The target was a DUF1659 domain-containing protein from Mitsuokella.

Target sequence: MATQRTNITTSLKIKVENGTTNTGTVKYATRTFSSINPEISDEDLLAVGQGLGALQSHDVGDIQRLENATMITG

Starting antibody Fv, numbered sequentially along each chain: VH: EVQLVESGGGLVQPGRSLTLSCGASGFEPGIYPDHWVRQAPGKGLEWVSGILDLIGYKGYADSVKGRFIISRDNAKNSLYLHMRSLTAEDTALYYCAKLQLPVYGEPKSLTYWGQGTLVTVSS VL: QSVLTQPPSVSAAPGQKVAISCSGSTSDIDKFPISWYQQFPGTAPKLLLYDDNKRISGIPDRFSGSKSGTSATLGITGLQTGDEAVYFCSTFDFENLALLFGGGTKLTVL

Here is the predicted structure of the unmutated complex.
Amino acid sequence: MATQRTNITTSLKIKVENGTTNTGTVKYATRTFSSINPEISDEDLLAVGQGLGALQSHDVGDIQRLENATMITG
Amino acid sequence: EVQLVESGGGLVQPGRSLTLSCGASGFEPGIYPDHWVRQAPGKGLEWVSGILDLIGYKGYADSVKGRFIISRDNAKNSLYLHMRSLTAEDTALYYCAKLQLPVYGEPKSLTYWGQGTLVTVSS
Amino acid sequence: QSVLTQPPSVSAAPGQKVAISCSGSTSDIDKFPISWYQQFPGTAPKLLLYDDNKRISGIPDRFSGSKSGTSATLGITGLQTGDEAVYFCSTFDFENLALLFGGGTKLTVL
């Protein structure tokens, strides 16, 4: 029986610049969209993240895909 | 060329259900979060619900959570609002709207609107 | 229902100018682009300006937009009686993927 991944959940995280620290380091606010379509391609997800981020005036940092899964033997 | 056409409005009794539809045509390929926005007689605009189907995201205003369901049929390029447990406070002109996300080489975000479909909830 | 506040009405004579304000929480106005809509009775809202001050094609330059501090402003000069309408400001709620609207300002040209 092969090892399988089940119950895959996916989140989109969009980091946007949100001011600076007292030492001048850029701070980021993160916007997270949970329980998104786990079958979305990386290309499409990046385009969504960049497009949504472009709707606001602060510079967009990283676009991240977070996946969680339960591992089982099938 | 670009058109959004809402339908399905009408007179319904309180407590009943109604489904609104919005057909879209003439849109270029792209990523368009879809929205329902309503305007009660003599009032301002109130966002009701939004969907970004590519990522499976749905959002609802607090006033409609648990009663309204937004969905899409991508093959028909159609947007739906399934409304349950309607009250007189849901009486409004319902617009569908599509927000074009900025694309490479065309860095603007435009919102396109239909002409609205009237929902009247009255005994 | 959000945080965008507009005066309920403004008025001025033909040929004059008006400014319509749109106030939000301080950080939201500074961070997020403002759009402005014109709505005549019985019609859908028509987008005039996006990204604070960019006019949609065909909108005359007597319509202008700006931000100062905690508010955005729609300016209209050379007022015409055909400018009588309700004007809404709007922004995008990035957290909820929602459209936010001001309460609207009725412009009367007297």

All structures and binding outcomes here came from computational prediction, not from an assay.

The first mutant was heavy L54P + P102E. L54 (CDR-H2) had touched D44 and V48 on a target helix, and P102 (CDR-H3) had touched G51, A54 and L55 farther along it. The pair yielded a predicted binder equivalent to the starting template. P54 kept only target V48 and E102 found no lasting partner, so the lost contacts were probably dispensable.

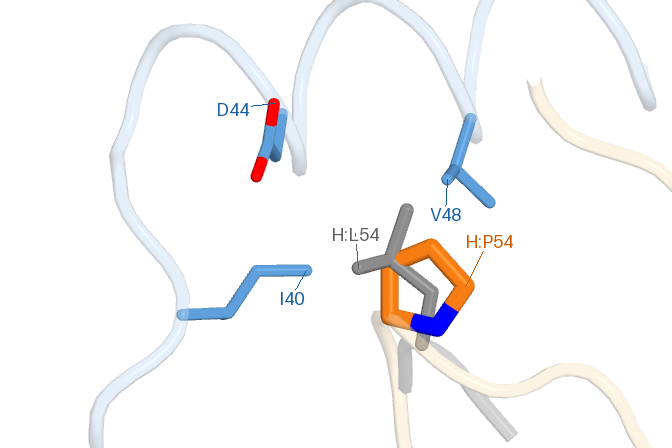
Heavy L54P near target I40, D44 and V48, with the old side chain gray, the new one orange and target residues blue. Throughout, dashed lines are the polar contacts of just the one model drawn; some don't hold up in repeat predictions, and the text doesn't count them.

Next came heavy L101F + light L97M. Heavy L101 (CDR-H3) had rested on target G51, L52 and L55, and light L97 (CDR-L3) on target F33 and L52. The mutations were predicted to be detrimental to binding and were dropped. M97 kept the same partners, while F101 traded target L52 for V48. A rigid ring may have fitted poorly against the helix, though neither mutation was tested alone.

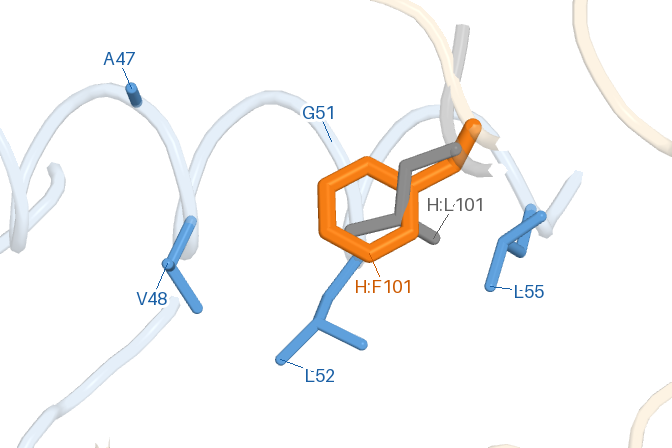
Heavy L101F with target A47, V48, G51, L52 and L55.

Heavy L54K + light K31A altered the leucine on target D44 and V48 and a CDR-L1 lysine that had hydrogen-bonded to target S57 and touched H58. The computed binding call was a gain, and this mutant became the template. K54 formed a salt bridge with target D44, while A31 kept the backbone-to-backbone bond to target S57. Giving the exposed acid a positive partner was the likeliest reason, although the alanine may have contributed.

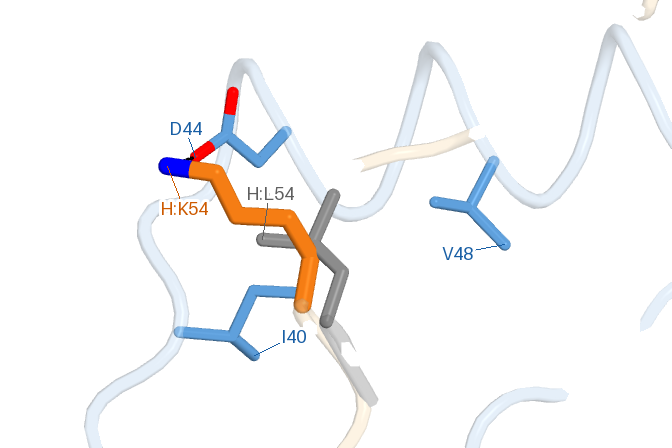
Heavy L54K with target I40, D44 and V48.

In light D30Y + A31I, D30 had only grazed target S57, and A31 had bonded to its backbone. I read the prediction as a non-event for binding. Y30 made no steady contact, while I31 kept the bond and reached target Q56 and H58. Extra bulk beside this target loop seemed to add little.

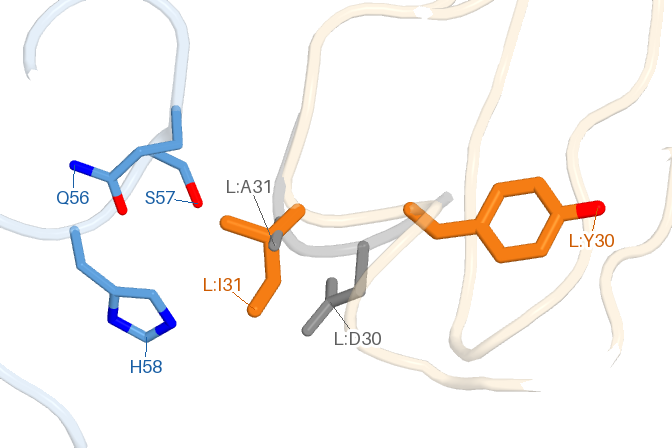
Light D30Y + A31I beside target Q56, S57 and H58.

Light A31Y + F94Y changed the same alanine and a CDR-L3 ring lying against target R31, F33 and L52. The binder ended up modelled as binding about as well as before. Y31 retained the bond to target S57, added another and touched H58, while Y94 lost target F33. These shifts may have been minor or offset each other.

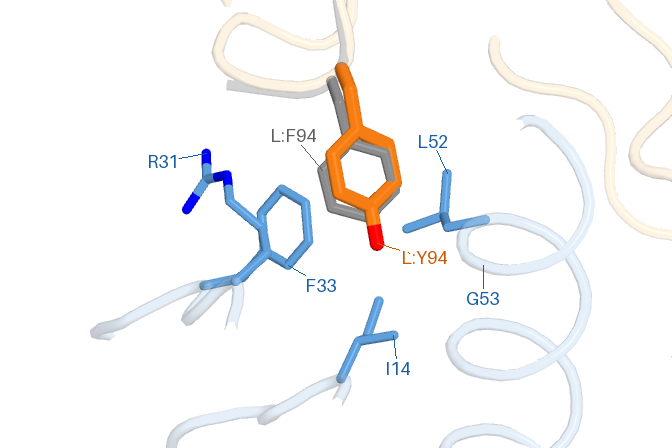
Light F94Y with target I14, R31, F33, L52 and G53.

Heavy I55R + light E95Y followed. I55 (CDR-H2) had nestled against target I36, I40 and V48, with a backbone bond to N37, and E95 (CDR-L3) had brushed target R31 and F33. The mutations yielded a far looser predicted binder and were discarded. The complex could not be placed reliably. A charged arginine in a hydrophobic patch was a plausible cause, but losing the acid near target R31 could also have mattered.

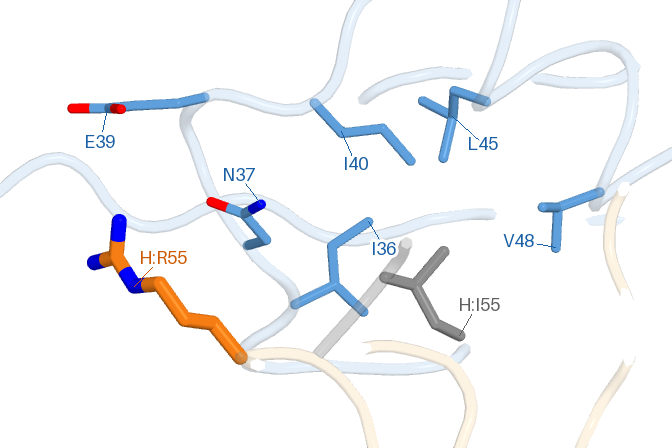
Heavy I55R laid onto the template's pose, among target I36, N37, I40, L45 and V48.

Heavy L101M + light L97I revisited the leucines that shared target L52, with L101 also on target G51 and L55 and L97 on target F33. The pair was predicted to be neutral for binding. M101 kept all its partners and I97 kept only target F33. Flexible methionine apparently followed the helix surface as leucine had.

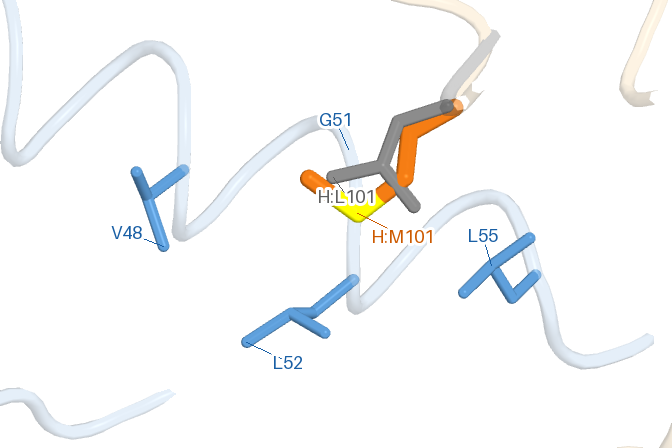
Heavy L101M with target V48, G51, L52 and L55.

Heavy P102A + light P33K replaced a CDR-H3 proline touching target A54 and L55 and a CDR-L1 proline touching target L55. The predicted call was a gain for binding, and the mutant became the template. K33 hydrogen-bonded to the backbone of target A54 and lay along L55, Q56 and S57. A102 had no stable contact, but heavy V103 and Y104 now reached target A47, and Y104 hydrogen-bonded to target D44. Lysine probably suited the free carbonyls at the helix end, and removing proline may have let CDR-H3 settle. The credit could not be divided.

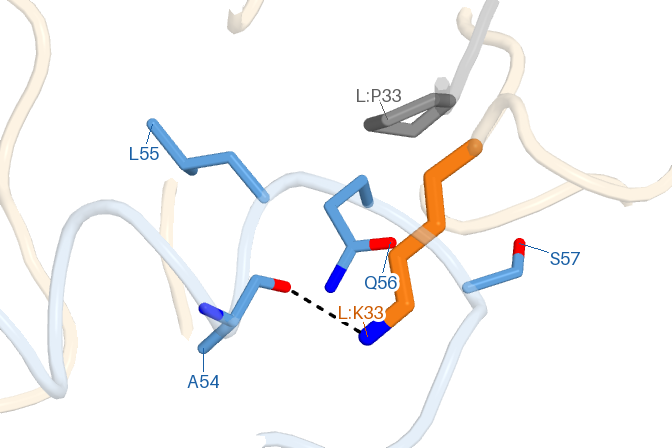
Light P33K with target A54, L55, Q56 and S57.

In light A31G + F92Y, A31 had bonded to target S57, and F92 (CDR-L3) had covered target L52 and L55. As I saw it, expected binding was unchanged. Both new residues kept those contacts. Even glycine held the bond, suggesting that light 31 worked through its main chain.

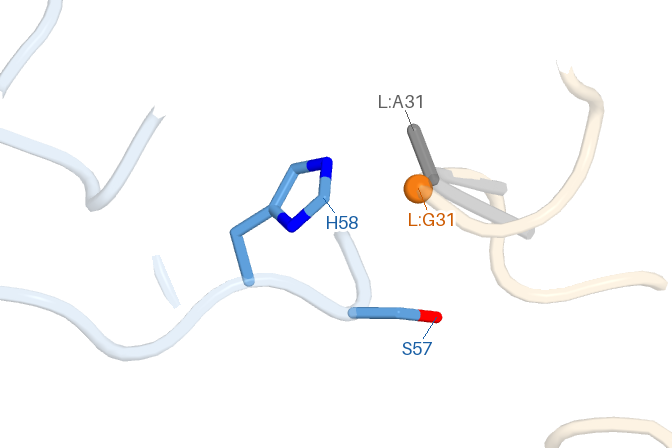
Light A31G beside target S57 and H58.

Light F32H + L97F changed a CDR-L1 residue whose backbone had bonded to target S57, plus the leucine on target F33 and L52. The binder ended up with about the same predicted affinity. H32 kept its bond, hydrogen-bonded to target R31 and touched Q56, but F97 and heavy L52 both lost target L52. New polar contacts may have balanced the lost packing.

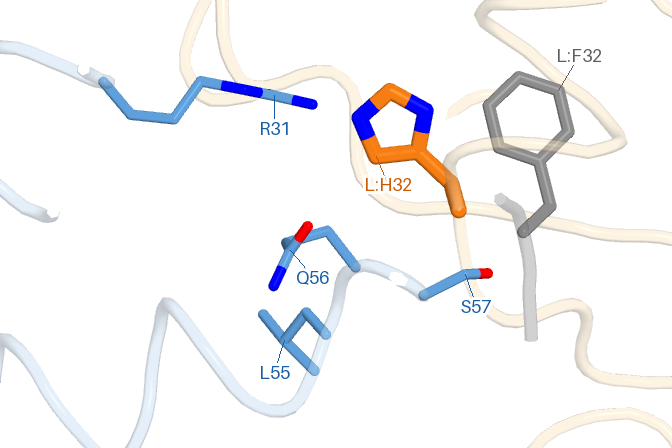
Light F32H with target R31, L55, Q56 and S57.

For heavy I31V + I55P, I31 (CDR-H1) had lain on target A47 and V48, while I55 had touched target I36 and V48 and bonded to the N37 backbone. The pair yielded a much weaker modelled binder and was rejected. No trustworthy binding arrangement emerged. Proline lacks a backbone NH and restricts loop shape, so it may have broken the pairing with target N37, although the shorter valine was not ruled out.

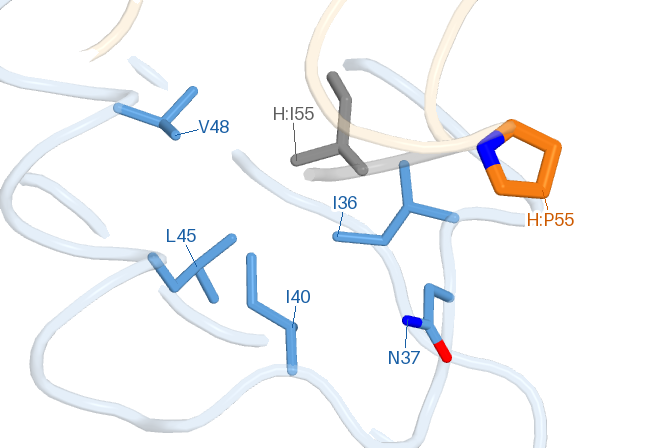
Heavy I55P laid onto the template's pose, among target I36, N37, I40, L45 and V48.

Heavy Y57P + light F92Y changed a CDR-H2 tyrosine resting on target F33 and the ring over target L52 and L55. The mutations were predicted to be strongly detrimental to binding and were not kept. Y92 held its contacts, while P57 met target S35 and I36 instead of F33. Heavy I31 lost target A47, and heavy K54 lost its packing against target D44. Since F92Y had been tolerated earlier, proline distorting CDR-H2 was the likelier cause.

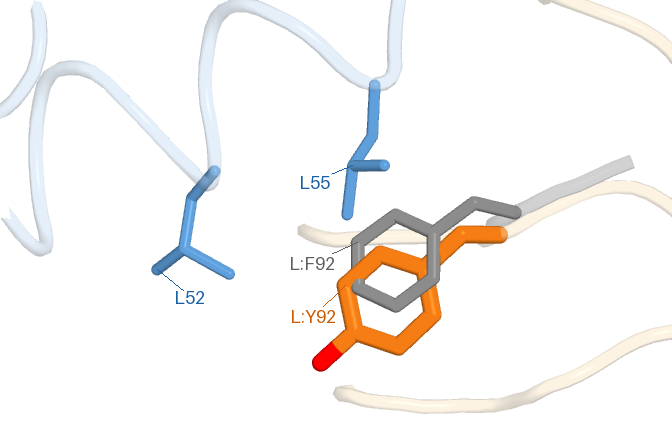
Light F92Y with target L52 and L55.

Heavy Y57N + light F94Y altered that tyrosine on target F33 and the ring spanning target I14, V16, R31, L52, G53 and Q56. The computed binding call was no change. N57 only skimmed target F33, S34 and I36, while Y94 lost target V16 and G53 but gained F33. Heavy 57 apparently did not need a ring.

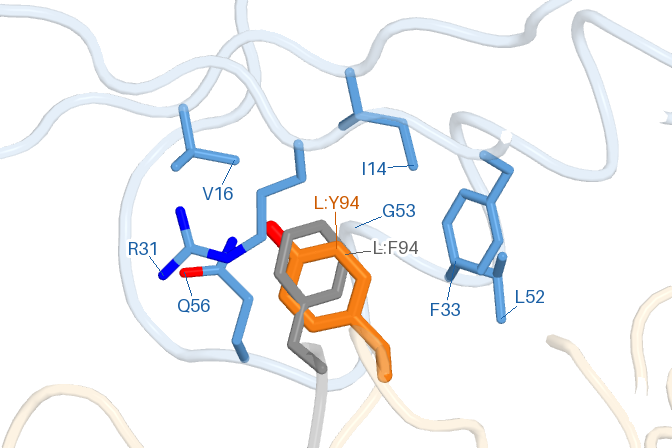
Light F94Y with target I14, V16, R31, F33, L52, G53 and Q56.

In heavy Y57F + light F32M, Y57 had touched target F33, and the F32 backbone had bonded to target S57. I took this as another non-event for predicted binding. F57 had no persistent contact, while M32 kept the bond and touched target Q56. Neither original side chain appeared essential.

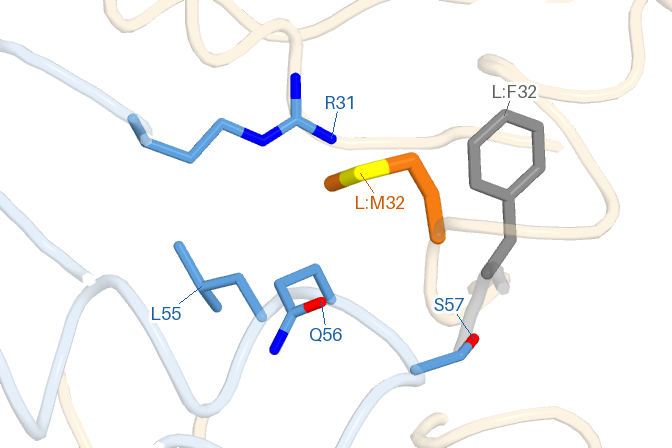
Light F32M with target R31, L55, Q56 and S57.

Heavy L52R + V103I changed a CDR-H2 leucine that had touched the target's own L52 and the valine on target A47. The binder ended up binding far worse in the prediction, so the template stood. There was no dependable pose to inspect. Burying arginine against the hydrophobic helix face seemed more disruptive than adding a methyl group, but this was not isolated.

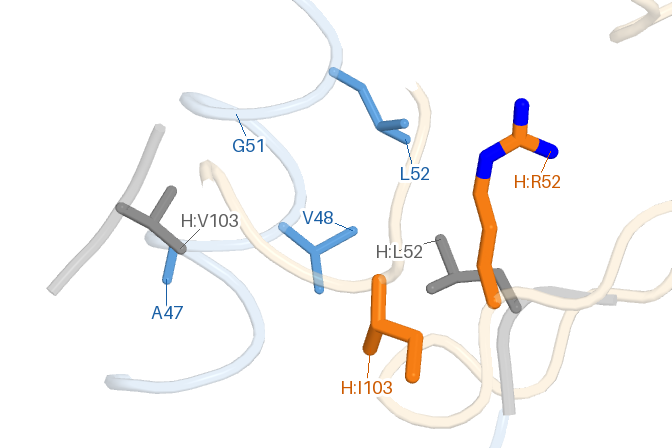
Heavy L52R + V103I laid onto the template's pose, near target A47, V48, G51 and L52.

The best design carried heavy L54K + P102A and light K31A + P33K. It was predicted to bind far better than the start, with moderate confidence in the interface.

Final sequence: VH: EVQLVESGGGLVQPGRSLTLSCGASGFEPGIYPDHWVRQAPGKGLEWVSGILDKIGYKGYADSVKGRFIISRDNAKNSLYLHMRSLTAEDTALYYCAKLQLAVYGEPKSLTYWGQGTLVTVSS VL: QSVLTQPPSVSAAPGQKVAISCSGSTSDIDAFKISWYQQFPGTAPKLLLYDDNKRISGIPDRFSGSKSGTSATLGITGLQTGDEAVYFCSTFDFENLALLFGGGTKLTVL

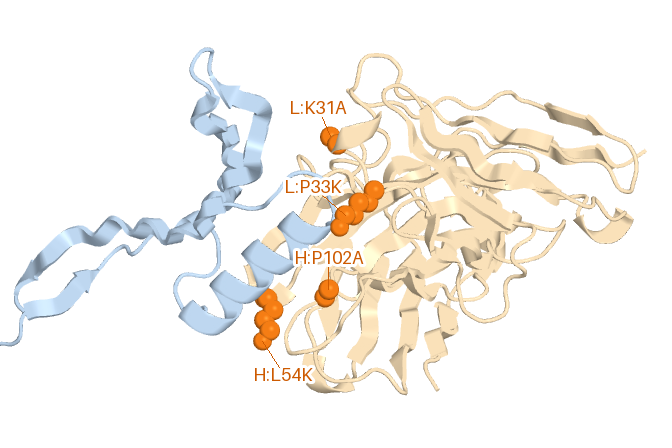
The final complex, with the target pale blue, the binder pale orange and side chains that differ from the start as orange spheres.

Overall, the predictions favored hydrophobic cover over the target helix from A47 to L55, with polar partners at its ends. That cover came from heavy I31, L52, I55, L99, L101 and V103 and light F92, F94 and L97, with the last two extending onto the target strands. Heavy 101 accepted leucine or methionine, light 92 and 94 either phenylalanine or tyrosine, and light 97 several hydrophobic residues.

At the ends, the favored design paired heavy K54 and Y104 with target D44, and light K33 with the target A54 backbone, alongside alanine at heavy 102. Light E95 formed a salt bridge with target R31. Backbone bonds tied heavy I55 to target N37 and light 30–32 to target S57, where varied side chains brought no predicted gain. The predictions argued against arginine at heavy 52 or 55, proline at heavy 55 or 57 and, more tentatively, phenylalanine at heavy 101, though each was seen only alongside a second mutation.